Editing an antibody Fv against a Sphingomonas PRC-barrel protein

A threonine is the landmark of this site on a PRC-barrel domain-containing protein from Sphingomonas. Both chains of the starting antibody meet on it, the heavy with glycine backbone and the light with aromatic rings. Nothing here has been measured: structures and outcomes alike come from a structure prediction model.

Target: MSDTPETNSLLVTARVDGLKVRSRDGDSLGQVQAFMVEKGSGRTLYAVLSLGGFLGMGKSYYPLPFELIAYDATGDDYVVTIDRRVLEGGPSWASNAPEFTQAYADRVSNYYGLSAARVDRVPLA

Starting Fv: VH: QVQLVQSGAEVKKPGSSVKVSCKASGYTFNNYAISWVRQAPGQGLEWIGGIIVLFDDANYNAKFQGRVTITVDKSTTTAYMELSSLRSEDTAVYFCARHNLFLGGIGMSVWGQGTTVTVSS VL: DIQMTQSPSSLSASVGDRVTITCKASQSVIKFLAWYQQKPGKAPKFLIYAASSRASGVPDRFSGSGSGTDFTLTISSLQPEDFATYFCQQYSELPYTFGQGTKLEIK

This is the structural model for those sequences.
Amino acid sequence: MSDTPETNSLLVTARVDGLKVRSRDGDSLGQVQAFMVEKGSGRTLYAVLSLGGFLGMGKSYYPLPFELIAYDATGDDYVVTIDRRVLEGGPSWASNAPEFTQAYADRVSNYYGLSAARVDRVPLA
Amino acid sequence: QVQLVQSGAEVKKPGSSVKVSCKASGYTFNNYAISWVRQAPGQGLEWIGGIIVLFDDANYNAKFQGRVTITVDKSTTTAYMELSSLRSEDTAVYFCARHNLFLGGIGMSVWGQGTTVTVSS
Amino acid sequence: DIQMTQSPSSLSASVGDRVTITCKASQSVIKFLAWYQQKPGKAPKFLIYAASSRASGVPDRFSGSGSGTDFTLTISSLQPEDFATYFCQQYSELPYTFGQGTKLEIK
Repeated sequence: MSDTPETNSLLVTARVDGLKVRSRDGDSLGQVQAFMVEKGSGRTLYAVLSLGGFLGMGKSYYPLPFELIAYDATGDDYVVTIDRRVLEGGPSWASNAPEFTQAYADRVSNYYGLSAARVDRVPLA
Repeated sequence: QVQLVQSGAEVKKPGSSVKVSCKASGYTFNNYAISWVRQAPGQGLEWIGGIIVLFDDANYNAKFQGRVTITVDKSTTTAYMELSSLRSEDTAVYFCARHNLFLGGIGMSVWGQGTTVTVSS
Repeated sequence: DIQMTQSPSSLSASVGDRVTITCKASQSVIKFLAWYQQKPGKAPKFLIYAASSRASGVPDRFSGSGSGTDFTLTISSLQPEDFATYFCQQYSELPYTFGQGTKLEIK
């Protein structure tokens, strides 16, 4: 069992360490735990963010469409523009990462008002 | 169908106030934010402020701080923008817009039709 | 506040032409940049977000590129309905700010 979705036939899950995430106002939100990358193109489709628990509570993990996060070279960190309360209300897990199917990808992207990235391969002719 | 319908045109005198309404339909009102943007005649667009509906949490452009109040009525799915101490340079078309996501998301995906506010003596 | 400067201010072009419009930010907005189209008497229409992602229903001839401070909107083959004013907008930090606009006119 893992705190990040496993690599599957469509996506590579690349676990990372030490990548900080902040709001546009400068407030610390947590860290990037992993990136989910489309095997065929190498495009990053989702980031898995870890937010610390309240008053020492355990971490929770939040998949975020990559359109909502970006690296800032000036600060050497990642920035999101969404309100923390929006992020905390979204799809998440505490211990067992979900299987990242197209249906789950749709659920995540739809929560944030986006169309899900295509996580399936184009059918062979 | 997602729609924002604004109140009608207003003619005001300097020093008075105007309150523009923005009625939302076709989506879950509490799940999104509403921004207010104005456009003076022949000019560009200027963000006035916005509100995260779920939390009733307004943010304002400092240029308008102290003169603008943005509110929502969740029971009628209506947002309001009130601008006080009106000046002639406040003459503009005022738009409400729903963010495609909560305030601070990816952009203003749905716009109201605009409300013309004219400030003249 | 982040100042957004568009160029050109106006542009004349013919149906079928390829056009580019640039937007420069006074400081990095990373990729938090949107483009809007506005026709006279109408509200702006959402085109591009995150510098390069097309909004739902936007034709493939519209594309966005750039990051940091320099951004470009490209229309690969102008259609009659594309003659309008185009605005960039940063959403990296509050207050949100718009470029002054680029008016695209028929030649």

Numbering runs sequentially along each chain, without an antibody scheme. Antibody residues are marked heavy or light, and unmarked residues are the target's. The threonine is T81. Around it, CDR-H3 covers hydrophobic L68, I82 and V86, CDR-L1 lies along F66 to D72, CDR-H2 meets R85, and CDR-L3 faces R24. Each mutant is built on and compared with the parent, the best design so far.

1. The first mutant combines heavy F102L, heavy G104L and light F32V. In the parent, heavy F102 rests on V86, the heavy G104 backbone hydrogen-bonds to T81 and I82, and light F32 covers I69, A70, V79 and T81. Predicted affinity is far lower. The model finds no reliable pose, so I can only suspect that leucine crowds the glycine's place or that valine is too small to replace the ring.

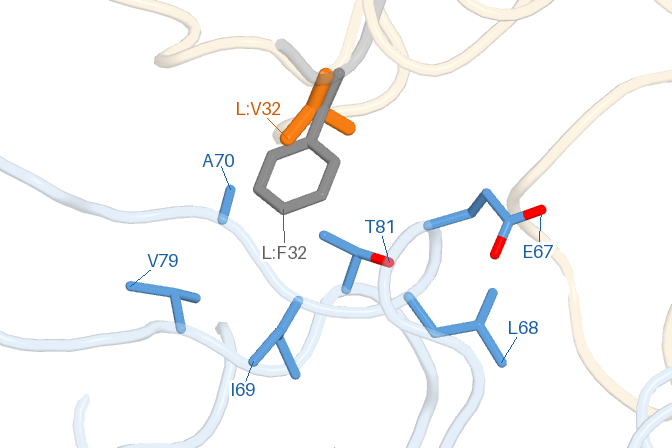
Light F32V near I69, A70, V79 and T81, with the old side chain gray, the new one orange and target residues blue. Dashes in these pictures mark polar contacts in a single prediction; a bond that most other predictions lack is treated as absent in the text.

2. Heavy F102R replaces the ring on V86, while light S92L and E93R change residues that graze R24, the serine also brushing T81. Predicted affinity is about the same, and the parent stays. Heavy R102 still lies on V86, presumably through its aliphatic stem. Both new light residues hydrogen-bond with R24, but light R93 sits near the like-charged R22 and light L94 leaves R24, so gains and losses may cancel.

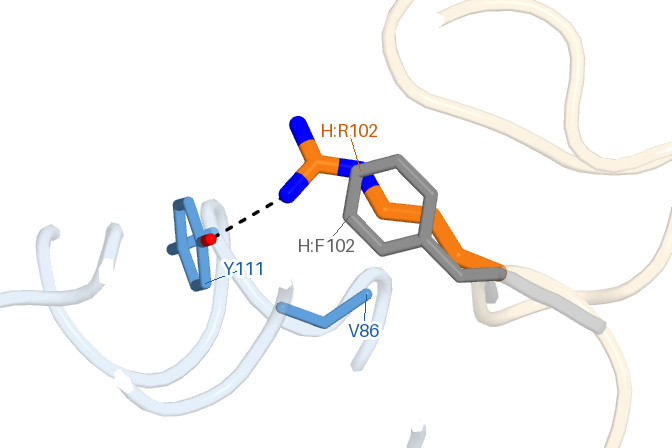
Heavy F102R beside V86 and Y111.

3. Heavy F55E replaces the ring against R85, heavy G104Y puts a side chain on the glycine bonded to T81 and I82, and light E93D shortens a residue at the edge of R24. By the model, this mutant is much less likely to bind. It has no dependable pose. Glutamate might suit an arginine, so I suspect the tyrosine, placed where the backbone approaches closely.

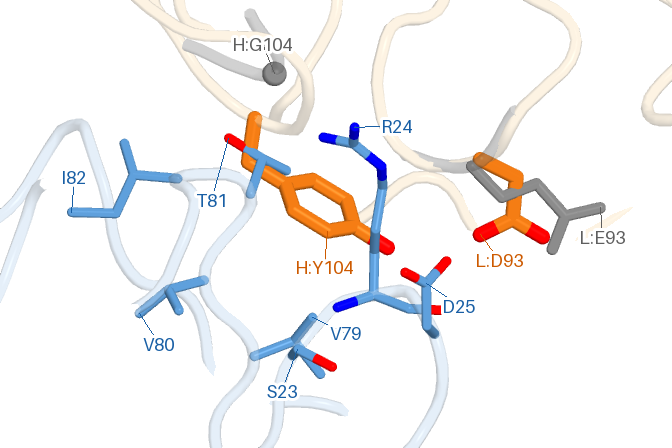
Heavy G104Y and light E93D laid onto the parent's pose, near R24, T81 and I82.

4. Here light F32V, at the ring spanning I69, A70, V79 and T81, comes with heavy I52K and light L94Q, whose original side chains touch D83 and R24 respectively. Predicted affinity falls steeply, and the placement becomes uncertain. Any attraction between lysine and D83 seems insufficient to offset changing three hydrophobic residues at once.

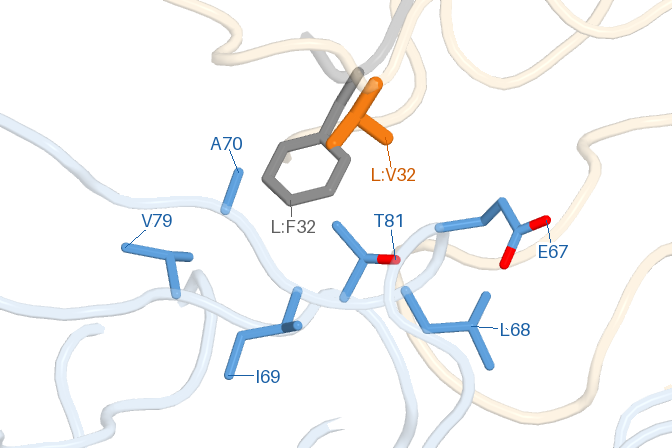
Light F32V laid onto the parent's pose, among I69, A70, V79 and T81.

5. Heavy L101F enlarges a leucine set against L68, I82 and Y112, heavy G105F alters a glycine bonded to T81, and light F32Y adds a hydroxyl to the ring over that threonine. The model makes binding far less likely and offers no trustworthy complex. Every edit adds bulk at an existing contact, so crowding is plausible.

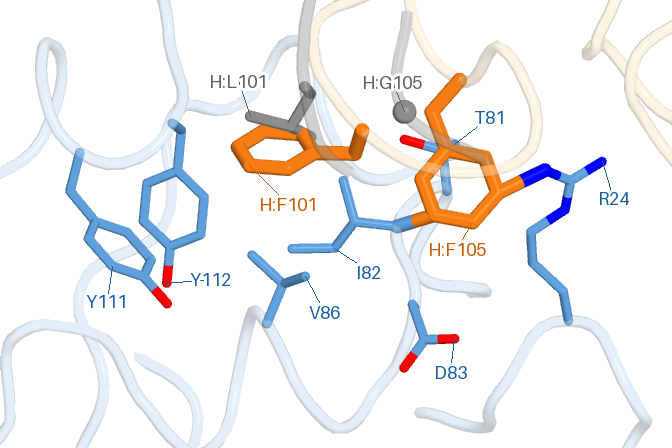
Heavy L101F and G105F with T81, I82, V86 and Y112.

6. The edits are heavy F55Y on R85, heavy F102R on V86, light I30L on A70, D72 and V79, and light L94K on R24. Predicted affinity is higher, and this mutant becomes the parent. The first three positions keep their partners, while light K94 makes no lasting contact. The antibody may benefit from more polar edges around preserved packing, but the contacts do not explain the gain.

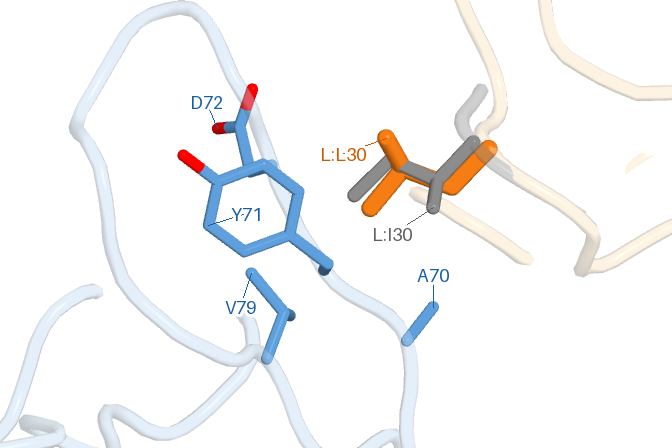
Light I30L against A70, Y71, D72 and V79.

7. Heavy N100Y and G105N change residues that, in the starting complex, hydrogen-bond to the G113 backbone and to T81 respectively. Light F32I swaps the ring beside T81 for a branched chain. This mutant is far less likely to bind, by the model, and cannot be placed with confidence. Disturbing both chains around T81 may be responsible, as may losing the heavy N100 amide.

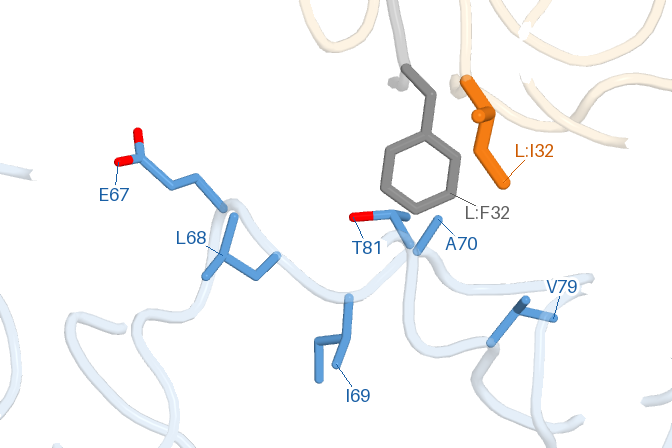
Light F32I facing I69, A70, V79 and T81.

8. Heavy Y55N takes the ring off R85, heavy L103I reshapes a residue that skims D83, and light Y96F trims a tyrosine with no persistent contact in this parent. Predicted affinity is much lower. Without a credible pose, my guess is that R85 needs a broad face to lie against, although the isoleucine's branching could also distort CDR-H3.

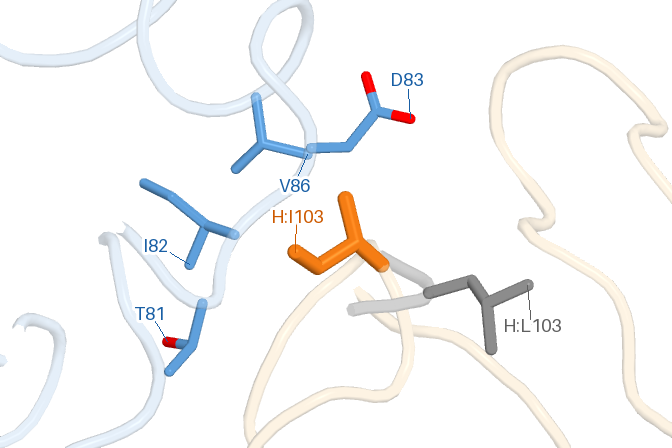
Heavy L103I near T81, I82, D83 and V86.

9. This mutant carries light K31W, Y49N and Y96M. Light K31 hydrogen-bonds to the backbone of F66 and I69 and lies along E67 and A70. Light Y49 touches E67 and L114, and light Y96 has no regular partner. Binding becomes far less likely in the model, with no clear pose. A lysine ammonium group can bridge backbone carbonyls as tryptophan cannot, making that a likely loss alongside the light Y49 packing.

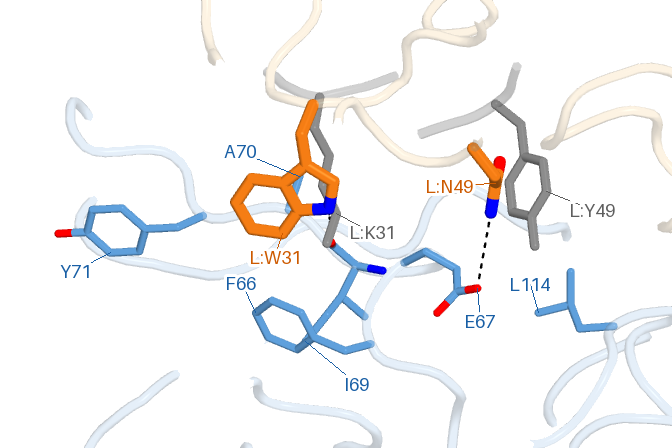
Light K31W and Y49N with F66, E67, I69 and L114.

10. Heavy N31D and V53T alter residues with no stable target contact, and light S92L alters one that grazes R24. Predicted affinity rises, and all three edits are carried forward. The heavy positions stay out of contact, and light L92 only brushes R24 and V79. That hardly accounts for the result, so the effect may be indirect.

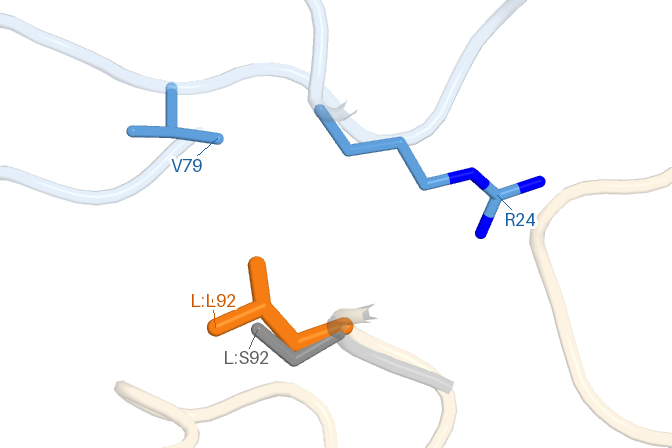
Light S92L beside R24 and V79.

11. In this parent, heavy R102 touches V86 and Y111 and hydrogen-bonds to the Y111 backbone, heavy G105 bonds to T81, and heavy I106 sits on L68 and L114. The edits are heavy R102M, G105L and I106T. The mutant is less likely to bind, by the model. Methionine lies against V86, Y111 and Y112 but cannot donate the hydrogen bond, while heavy L105 and T106 make only glancing contacts. CDR-H3 seems to loosen at several points.

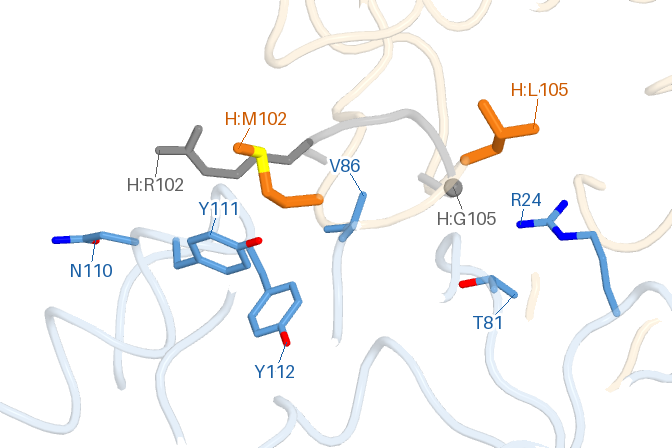
Heavy R102M and G105L with R24, T81, V86, Y111 and Y112.

12. Heavy H99E and light E93R change the charge of residues that have no settled partner, and light S53N lengthens one just reaching E67. The result is higher predicted affinity and a new parent. Light N53 now rests against E67, light R93 grazes R24, and heavy E99 stays off the target. Elsewhere, the heavy G104 backbone gains a bond to T81, while light F32 leaves L68 and light Y49 leaves E67. A small reseating of the interface may be the benefit, but no single edit can be credited.

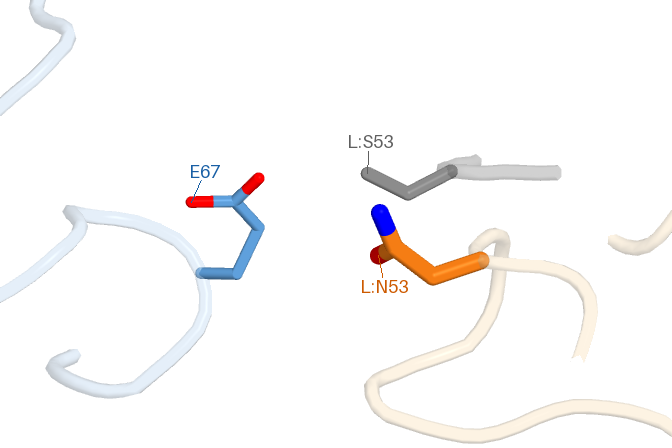
Light S53N next to E67.

13. Heavy Y55F and R102F, with light L30I and L92S, restore four starting residues. In the parent, heavy Y55 meets R85, heavy R102 engages V86, Y111 and Y112, light L30 covers A70, D72 and V79, and light L92 skims R24, V79 and T81. Predicted affinity drops sharply. Heavy F55 keeps R85, but heavy F102 lacks the Y111 hydrogen bond and the Y112 contact, light I30 loses A70, and light S92 only brushes R24. Heavy L103 also leaves L114, and heavy G104 loses a bond to R24, suggesting that the replaced residues, as a group, help seat CDR-H3.

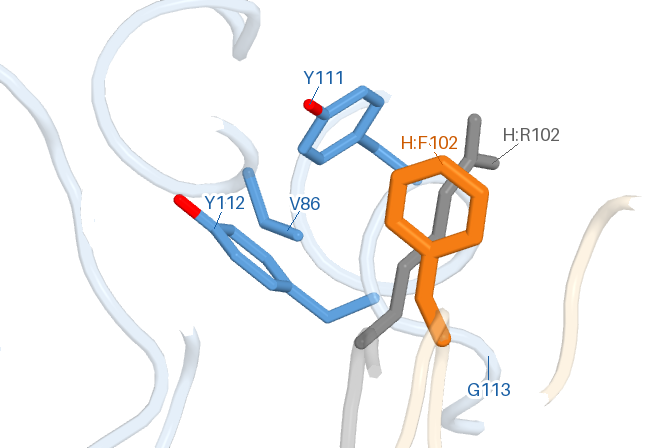
Heavy R102F near V86, Y111, Y112 and G113.

14. Heavy R102M removes the arginine bonded to Y111, heavy G104K changes the glycine now bonded to R24 and T81, and light Y49W enlarges the ring on L114. The model rates binding less likely. Tryptophan reaches both E67 and L114, but heavy M102 keeps only V86, heavy K104 holds nothing consistently, and light F32 loses V79. The missing hydrogen bonds probably outweigh the added packing.

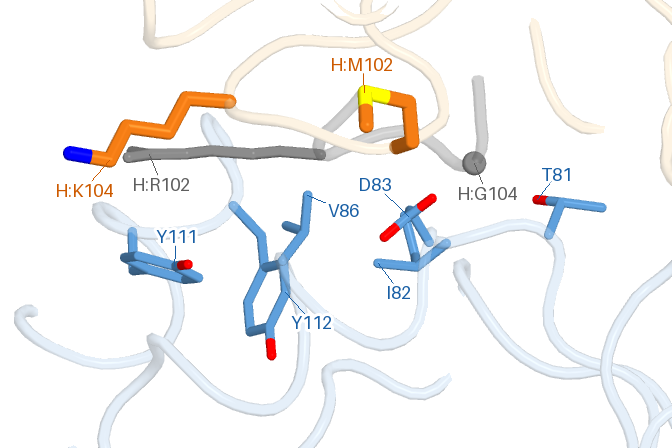
Heavy R102M and G104K near T81, V86 and Y111, with the parent laid onto the mutant's pose.

15. Heavy L101F and L103Q replace leucines that currently touch V86 and L114 respectively, and light F32L replaces the ring over I69, A70, V79 and T81. Predicted affinity is far lower. Heavy F101 retains V86 and heavy Q103 shifts to L68, while light L32 reaches only A70 and T81. Light K31, Y49 and Y96 lose their respective contacts with E67, L114 and R24. The phenylalanine may brace the light chain's whole footprint, though the heavy edits could contribute.

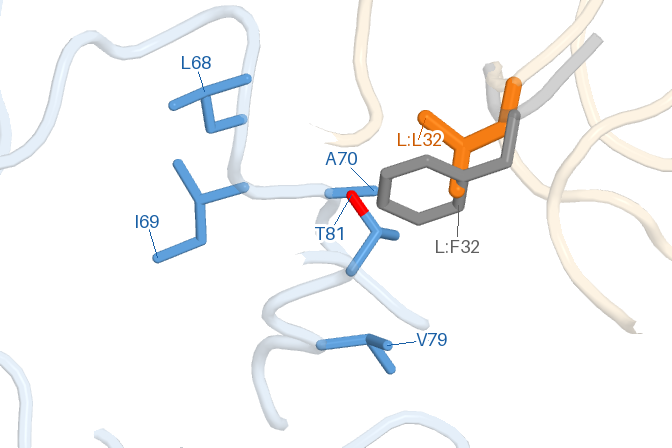
Light F32L among L68, I69, A70, V79 and T81.

16. Heavy L101V shortens the leucine on V86, light L30W enlarges the one on A70, D72 and V79, and light K31T replaces the lysine bonded to F66 and I69. By the model, binding is much less likely. Heavy V101 moves to L68 and I82, and light W30 keeps its neighbours and adds a hydrogen bond to D72. Light T31, however, merely grazes I69 and A70, and both heavy L103 and light Y49 lose L114. Threonine is probably too short to reach the backbone groups that lysine holds.

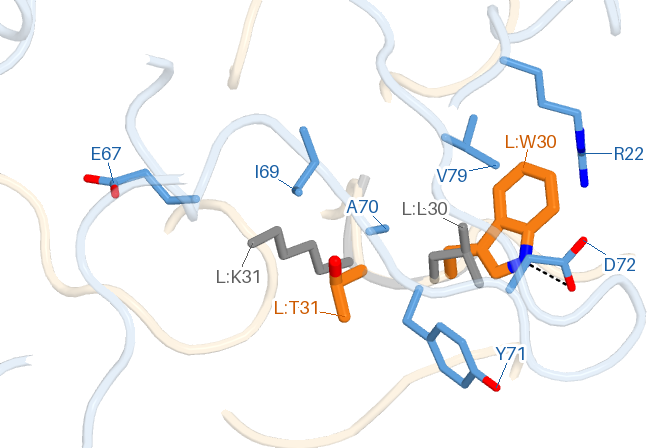
Light L30W and K31T with I69, A70, D72 and V79.

The best design overall is mutant 12, whose predicted affinity is far higher than the starting antibody's and whose interface is confidently modelled. It carries heavy N31D, V53T, F55Y, H99E and F102R, and light I30L, S53N, S92L, E93R and L94K.

Final Fv: VH: QVQLVQSGAEVKKPGSSVKVSCKASGYTFNDYAISWVRQAPGQGLEWIGGIITLYDDANYNAKFQGRVTITVDKSTTTAYMELSSLRSEDTAVYFCARENLRLGGIGMSVWGQGTTVTVSS VL: DIQMTQSPSSLSASVGDRVTITCKASQSVLKFLAWYQQKPGKAPKFLIYAASNRASGVPDRFSGSGSGTDFTLTISSLQPEDFATYFCQQYLRKPYTFGQGTKLEIK

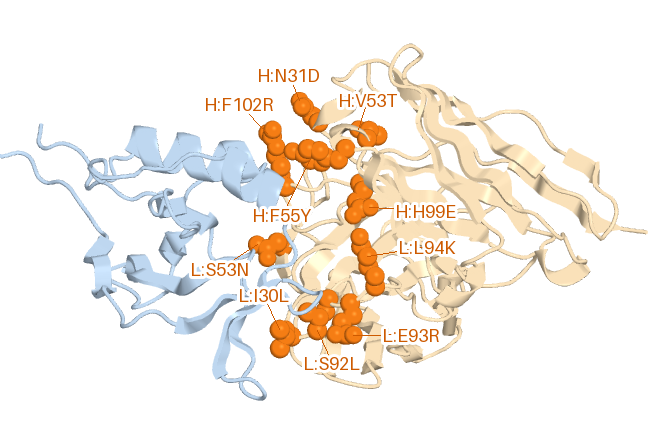
The whole final complex, with the target pale blue, the antibody pale orange and side chains that differ from the start as orange spheres.

What this target wants has to be inferred from edits made in groups. On the light chain, the predictions favor leucine at 30 against A70, D72 and V79, lysine at 31 to reach the F66 and I69 backbone, and phenylalanine at 32 across I69, A70, V79 and T81. Light Y49, N53 and Y96 support these at L114, E67 and R24. On the heavy chain, they favor an aromatic ring at 55 and an acid at 57 for R85, leucines at 101 and 103 for V86 and L114, and glycines at 104 and 105 so that the backbone can approach T81. Arginine suits heavy 102 in the final setting, where it both packs and hydrogen-bonds to the Y111 backbone.

The predictions argue against adding side chains to those glycines or replacing light K31 or F32, since every mutant that does so has lower predicted affinity. The modelled gains come with that core left intact and the residues around it adjusted.